Reading the interface between a minibinder and a Shewanella YebG family protein

The surface this minibinder covers on its target, a YebG family protein from Shewanella, consists of the N-terminus and two helical stretches. Aromatic and aliphatic side chains lie there among several aspartates and glutamates. Everything said here about binding comes from computation: the structures and outcomes are predicted, not measured.

Target sequence: MTFTSKKEADAYDKMLDIADNLIPFIQKAELGIDESLSERLAFYFANNKDELTNLLKGVVQVNSTPTNQTAAKKVTKKAEAAE

Starting binder, 94 residues: SEEEKRRLTAELDRLQVEVSRIATEIMLVAPPPIAEIFEGVRATKNRVANEAKESLEGLEEARDYAARINAKTEKFLPMFKKRAAREAAEANHN

Computed backbone of the complex, before any changes:
Amino acid sequence: MTFTSKKEADAYDKMLDIADNLIPFIQKAELGIDESLSERLAFYFANNKDELTNLLKGVVQVNSTPTNQTAAKKVTKKAEAAE
Amino acid sequence: SEEEKRRLTAELDRLQVEVSRIATEIMLVAPPPIAEIFEGVRATKNRVANEAKESLEGLEEARDYAARINAKTEKFLPMFKKRAAREAAEANHN
């Protein structure tokens, strides 16, 4: 397994776990939305977990550099492959 | 060790077929954005399996990944099939 394949494989593995957990979480809110929308939201959030995590922490730096990390730990983001 | 590699390769091949079948079924019934995600899952799983067949450690890692992905993908299939079945029943309304 190459370093790129391992990284991509890990990303999909985690995303599926997150989506699986988010579906019942969203449904628990009883928002009156159909199952299709719940599923799409879960996968959207799972596919964008880094951005969602920053939003939940109250950090809104979508257009800015994430400098509050200070550690230039450049985790290559695959989530932007949605283009 | 040679027998162990053969055993792992056979298990990986079986898991590859199963994951590909499940992902294909999901792509037929899931909304397009989700279908695209599962196409990526299938493509990545195939690449992992193809790259892993060179060493015992690689085979074990790929088998473990394929098994995890198979189990997770299998959980989603009934959910999407349930939706497709409901829509088919509604379309059959007279």

The binder meets the target mainly with helices 2 and 3. Its Ile34, Ile37, Phe38, Phe76 and Phe80 gather around target Phe43, with Phe38 and Phe76 also reaching target Leu16. Nearby, binder Arg47, Arg68, Lys72, Lys75 and Arg83 form salt bridges to acidic target residues. All edits are in the binder, and each mutant is compared with the parent sequence, meaning the best design up to that point.

The mutant p.Tyr65Phe/p.Phe76Val/p.Arg83Lys gives a large predicted loss. In the parent, these helix 3 positions meet target Ala9, the patch around target Leu16 and Phe43, and target Glu39, respectively. No reliable bound arrangement emerges for the mutant. Valine may be too short to fill the space left by the ring, but the three edits cannot be separated.

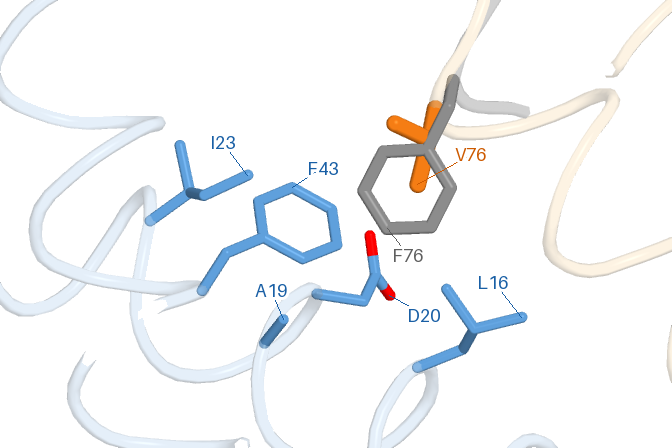
Binder p.Phe76Val with target Leu16, Ala19, Asp20, Ile23 and Phe43; close-ups show the old side chain in gray, the new in orange and the target in blue. In every panel, a dashed line is a polar contact in that particular model; a bond that most other predictions lack is treated as absent in the text.

With p.Ile37Tyr/p.Phe38Val, binding is predicted to diminish sharply. These helix 2 neighbours originally share target Phe43, with Ile37 also against target Met15 and Phe38 against target Leu16. Enlarging one while shrinking the other plausibly spoils the fit, though the mutant's placement is too uncertain to show how.

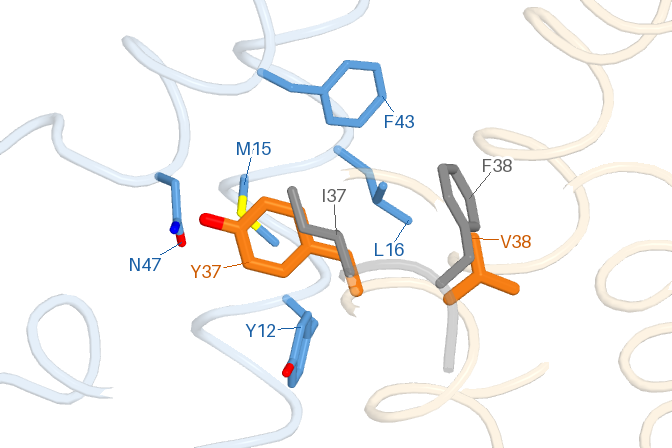
Binder p.Ile37Tyr/p.Phe38Val, overlaid on the parent's pose, with target Tyr12, Met15, Leu16 and Phe43.

The pair p.Phe38Val/p.Thr44Asn underperforms badly in silico, and no convincing complex forms. The ring at binder position 38 is again missing, while a more polar amide replaces a threonine that rests against target Glu8, Ala9 and Tyr12. The repeated loss casts suspicion on valine at 38 without isolating it.

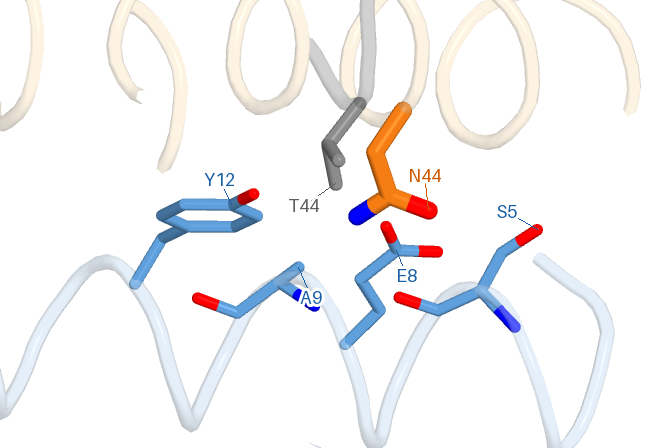
Binder p.Thr44Asn, overlaid on the parent's pose, with target Ser5, Glu8, Ala9 and Tyr12.

The combination p.Phe38Asp/p.Val41Leu/p.Ile69Asn is predicted to be severely damaging. In the parent, binder Val41 touches target Tyr12 and binder Ile69 touches target Asp13; the mutant cannot be positioned dependably. Aspartate at 38 is a likely culprit, since burying a charge against hydrophobic side chains is costly.

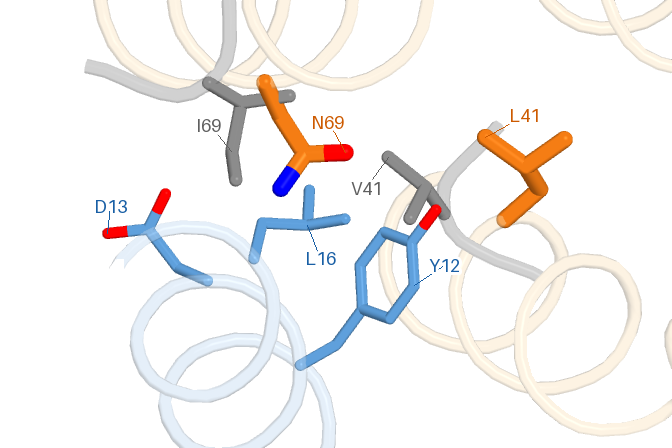
Binder p.Val41Leu/p.Ile69Asn with target Tyr12, Asp13 and Leu16.

For p.Val41Trp/p.Arg83Tyr/p.Arg86Asn, the result is a large predicted loss, with the binding geometry unresolved. Tryptophan may crowd target Tyr12, and tyrosine cannot reproduce the salt bridge from binder Arg83 to target Glu39. Binder Arg86 only grazes target Glu35 in the parent, but replacing it removes another positive charge near an acidic surface.

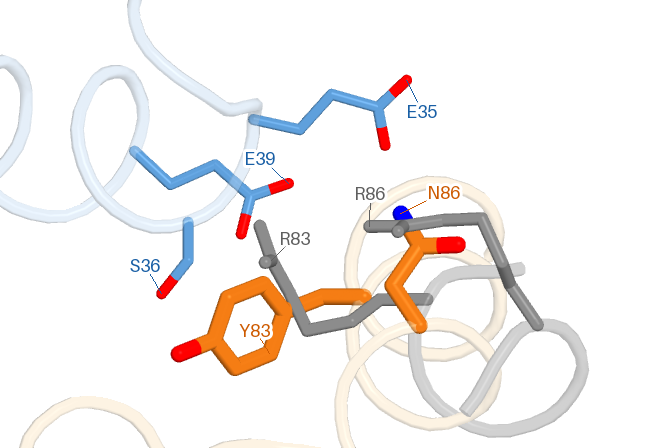
Binder p.Arg83Tyr/p.Arg86Asn, overlaid on the parent's pose, with target Glu35, Ser36 and Glu39.

The single edit p.Thr73Ile is predicted to be tolerated, with no real change. Either side chain at this helix 3 position merely brushes target Leu16, so the added hydrophobicity apparently finds little to cover. The starting design remains the parent sequence.

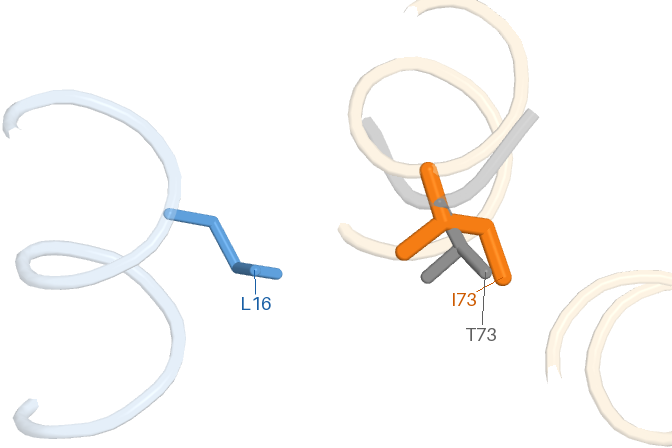
Binder p.Thr73Ile with target Leu16.

The mutant p.Pro31Ser/p.Thr44Val/p.Pro78Gly outperforms in silico and becomes the parent sequence. Binder Ser31, in a loop, keeps the contact with target Arg40. Binder Val44 still meets target Glu8, Ala9 and Tyr12, where a methyl may suit better than threonine's hydroxyl. Position 78 has no lasting target contact, though removing proline could relax helix 3. Any of these might contribute. The predicted gain comes despite binder Lys72 losing a hydrogen bond to the backbone of target Asp13, and binder Met79 leaving target Glu39.

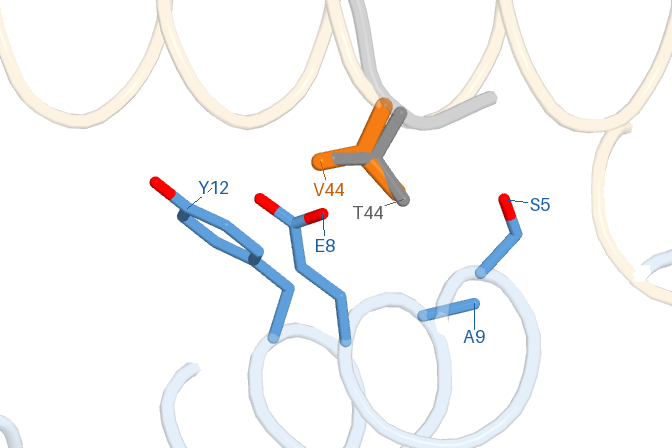
Binder p.Thr44Val with target Ser5, Glu8, Ala9 and Tyr12.

Introducing p.Ile37Lys/p.Ile69Gln is predicted to diminish binding greatly and leaves no trustworthy model of the complex. Both edits replace an interface isoleucine with a flexible polar side chain. Although the target is rich in acids, binder position 37 faces target Met15 and Phe43, probably a poor setting for lysine.

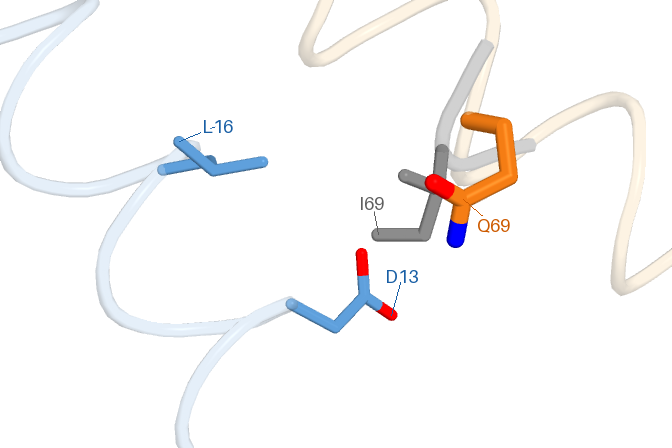
Binder p.Ile69Gln, overlaid on the parent's pose, with target Asp13 and Leu16.

On its own, p.Lys45Gln brings a predicted gain and is carried forward. Neither residue at this helix 2 position touches the target consistently, so the contacts do not explain the result.

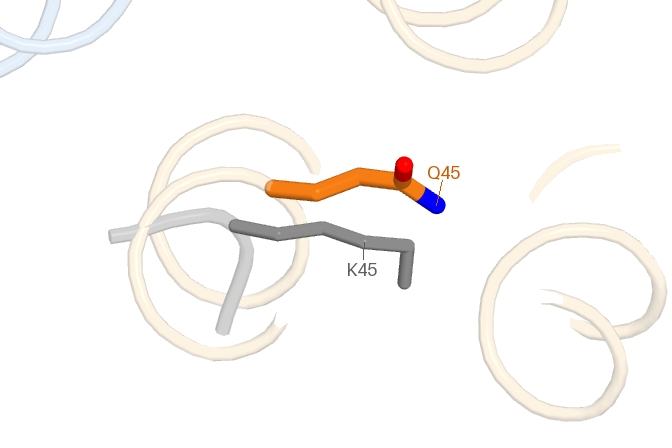
Binder p.Lys45Gln, with no target residue near enough to draw.

The pair p.Val44Phe/p.Arg83Ser performs about level with the parent in silico and is not kept. Binder Phe44 covers the same target residues as valine, and the backbone of binder Gly40 gains a hydrogen bond to target Tyr12. Binder Ser83 trades the salt bridge with target Glu39 for a hydrogen bond and gives up target Ser36. Gains and losses may cancel, or both edits may be mild.

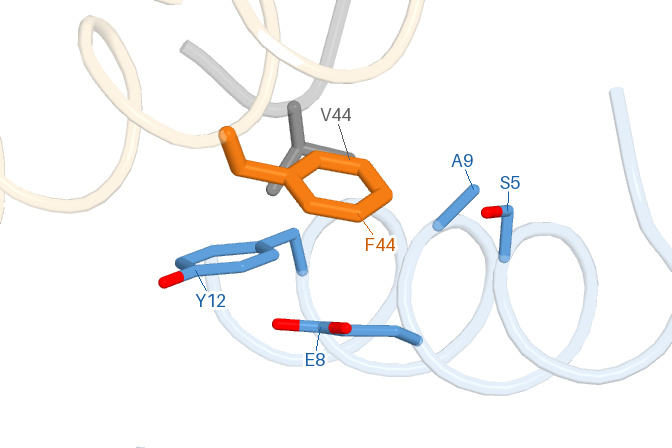
Binder p.Val44Phe with target Ser5, Glu8, Ala9 and Tyr12.

The mutant p.Ile37Glu/p.Gly40Ile/p.Arg86Phe underperforms in silico. Binder Glu37 finds a hydrogen bond to target Asn47 but loses target Met15. Binder Ile40 now leans on target Tyr12, while neighbouring Val41 comes off that ring. Phenylalanine at 86 removes a salt bridge that the current parent makes to target Glu35. The new contacts seem not to repay what is surrendered.

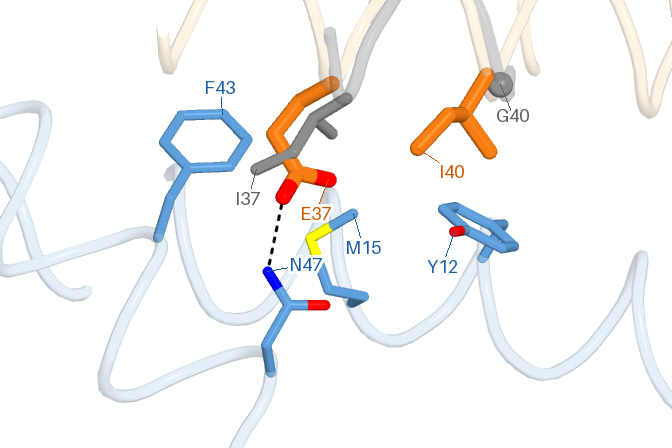
Binder p.Ile37Glu/p.Gly40Ile with target Tyr12, Met15, Phe43 and Asn47.

Combining p.Ile37Tyr/p.Ile69Trp/p.Phe76Tyr yields a predicted loss. Yet binder Tyr37 adds contact with target Asn47, binder Trp69 hydrogen-bonds to target Asp13, and binder Tyr76 hydrogen-bonds to the target backbone at Leu16 and Asp20. Against that, position 76 loses target Ile23, and binder Tyr65 loses its hydrogen bond to the backbone of target Ala9. The contacts give no clear explanation; crowding or the cost of burying hydroxyls might be involved.

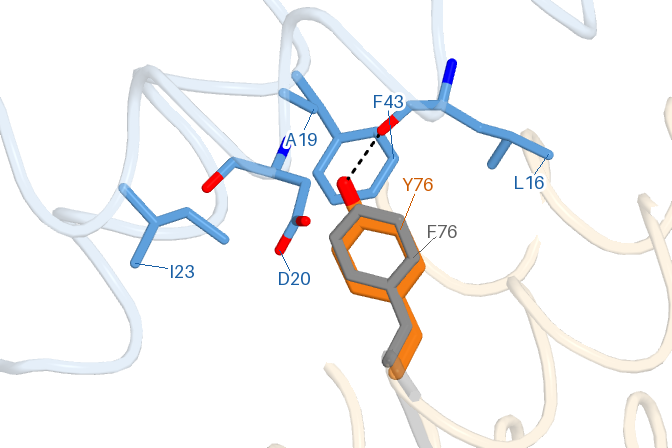
Binder p.Phe76Tyr with target Leu16, Ala19, Asp20, Ile23 and Phe43.

The mutant p.Ile37Val/p.Phe76Asn is predicted to be damaging. Valine preserves the contacts with target Met15 and Phe43, whereas asparagine only skims target Leu16, Asp20 and Phe43, which phenylalanine covers well. That points to position 76, where a short polar side chain probably leaves the patch underfilled.

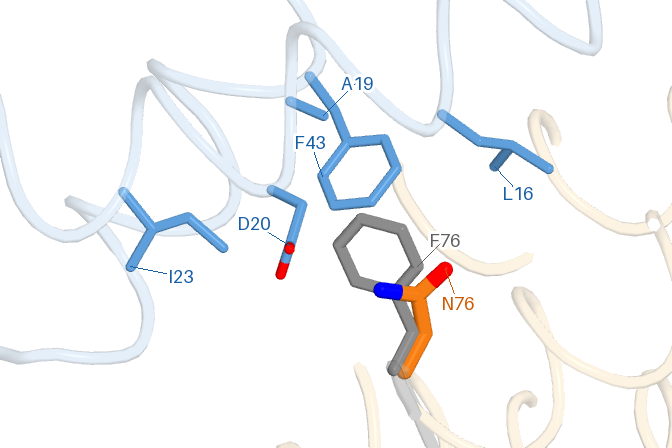
Binder p.Phe76Asn with target Leu16, Ala19, Asp20, Ile23 and Phe43.

By itself, p.Arg83Gln is predicted to diminish binding. Arginine lies along target Glu35, Ser36 and Glu39 and forms a salt bridge with the last, while glutamine retains only Glu35. Binder Val41 also slips off target Leu16, and binder Phe76 off target Ile23. Losing the link to Glu39 is a plausible cause, consistent with the tolerated serine mutant, which keeps a hydrogen bond there.

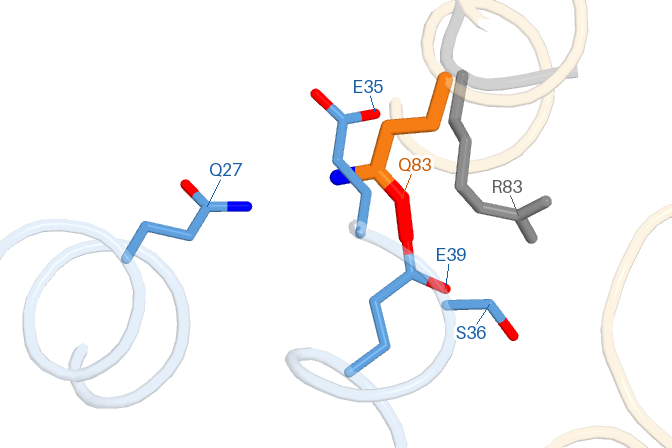
Binder p.Arg83Gln with target Gln27, Glu35, Ser36 and Glu39.

The pair p.Val19Phe/p.Phe76Leu is predicted to be advantageous, and both edits enter the parent sequence. Binder Leu76 holds target Leu16, Asp20 and Phe43, although it no longer reaches target Ala19 or Ile23. An aromatic ring thus appears unnecessary if the side chain is hydrophobic and long enough. Binder position 19, in helix 1, stays off the interface but could act through the fold, so neither edit can take the credit alone.

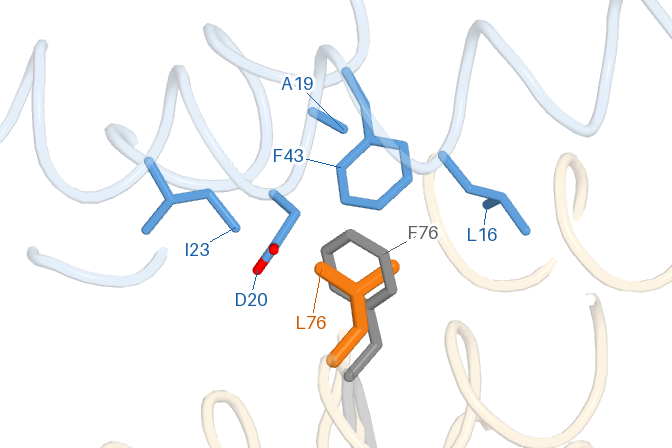
Binder p.Phe76Leu with target Leu16, Ala19, Asp20, Ile23 and Phe43.

With p.Tyr65Ser/p.Arg86Tyr/p.Glu87Ser, there is a predicted loss. Binder Tyr65 rests on target Ala9 and hydrogen-bonds to its backbone, whereas serine hardly reaches it. Further along helix 3, position 86 loses its salt bridge to target Glu35, and position 87 its faint contact with target Ser36. The first two changes look more consequential.

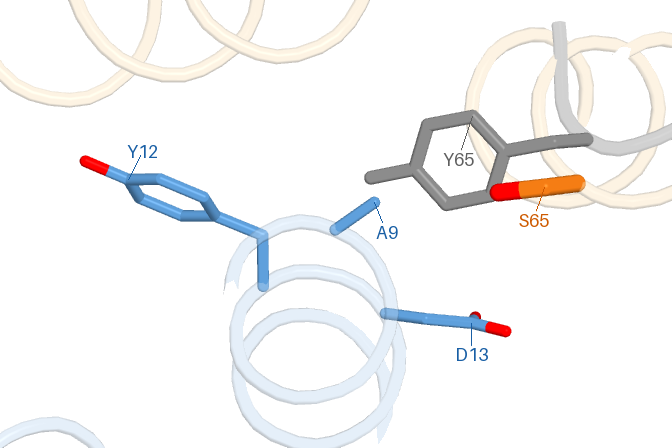
Binder p.Tyr65Ser with target Ala9, Tyr12 and Asp13.

The combination p.Ile34Tyr/p.Glu51Met/p.Arg83Thr underperforms the parent sequence in silico. Binder Tyr34 gains a hydrogen bond to the backbone of target Arg40 but leaves target Glu39. Methionine at 51 forfeits glutamate's hydrogen bonds to target Ser5 and the backbone of target Thr2. Threonine at 83 replaces the salt bridge to target Glu39 with a hydrogen bond. Binder Leu76 also lifts off target Leu16 and Asp20, suggesting a wider disturbance.

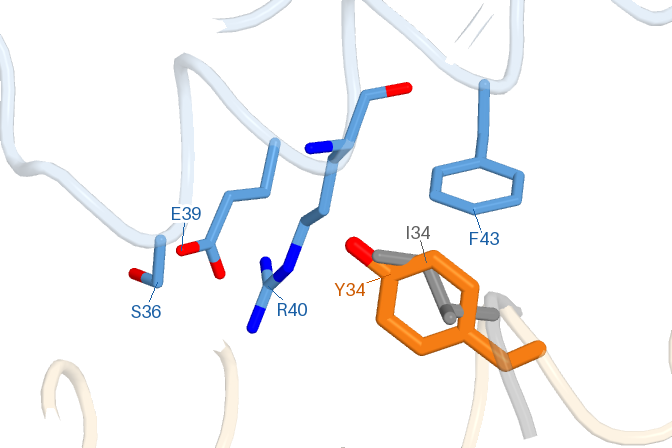
Binder p.Ile34Tyr with target Ser36, Glu39, Arg40 and Phe43.

The mutant p.Ile37Trp/p.Lys72Tyr is predicted to be strongly damaging. Tryptophan spreads across target Tyr12, Met15, Leu16 and Phe43 and hydrogen-bonds to target Asn47. Tyrosine, however, cannot maintain lysine's salt bridges to target Asp13 and Asp17, and binder Leu76 loses target Leu16. Lost charge pairing, excess bulk at 37, or both could outweigh the added contact.

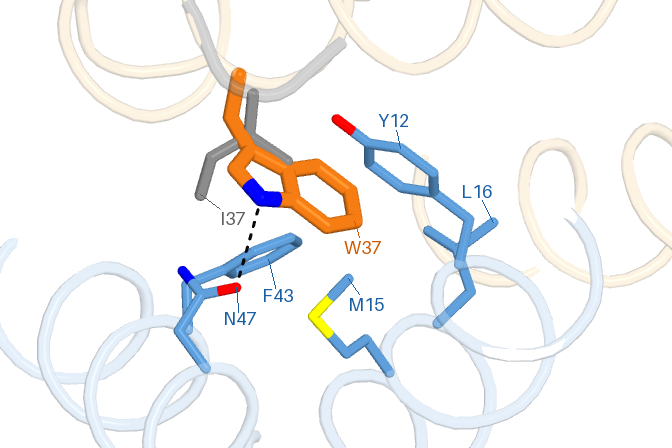
Binder p.Ile37Trp with target Tyr12, Met15, Leu16, Phe43 and Asn47.

The best design overall is p.Val19Phe/p.Pro31Ser/p.Thr44Val/p.Lys45Gln/p.Phe76Leu/p.Pro78Gly. It far outperforms the starting binder in silico, and its interface is predicted with confidence.

Its sequence: SEEEKRRLTAELDRLQVEFSRIATEIMLVASPPIAEIFEGVRAVQNRVANEAKESLEGLEEARDYAARINAKTEKLLGMFKKRAAREAAEANHN

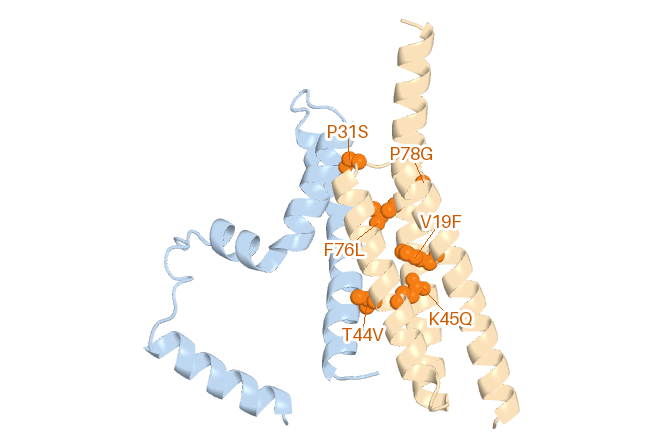
The final complex, with the target in pale blue, the binder in pale orange and side chains that differ from the start as orange spheres.

The predictions favor a hydrophobic centre over target Met15, Leu16 and Phe43, supplied by binder Ile34, Ile37, Phe38, Leu76 and Phe80. Beside it, nonpolar binder residues at 41 and 44 cover target Tyr12, with valine at both in the best design and apparently room for phenylalanine at 44.

Around that centre, they favor positive side chains facing the target's acids: binder Arg47 to target Glu8, Arg68 and Lys72 to target Asp13, Lys72 also to target Asp17, Lys75 to target Asp20, Arg83 to target Glu39 and Arg86 to target Glu35. Of these, only Arg83 is supported by an isolated edit. Binder Glu51 and Tyr65 add hydrogen bonds toward the target's N-terminal end.

What to avoid is inferred mostly from combined edits. The predictions disfavor charged or bulky aromatic residues at binder position 37, small or charged ones at 38, short or polar ones at 76, and giving up salt bridges for extra bulk. On this surface they favor well-fitted hydrophobic side chains bordered by complementary charges over simply touching more of the target.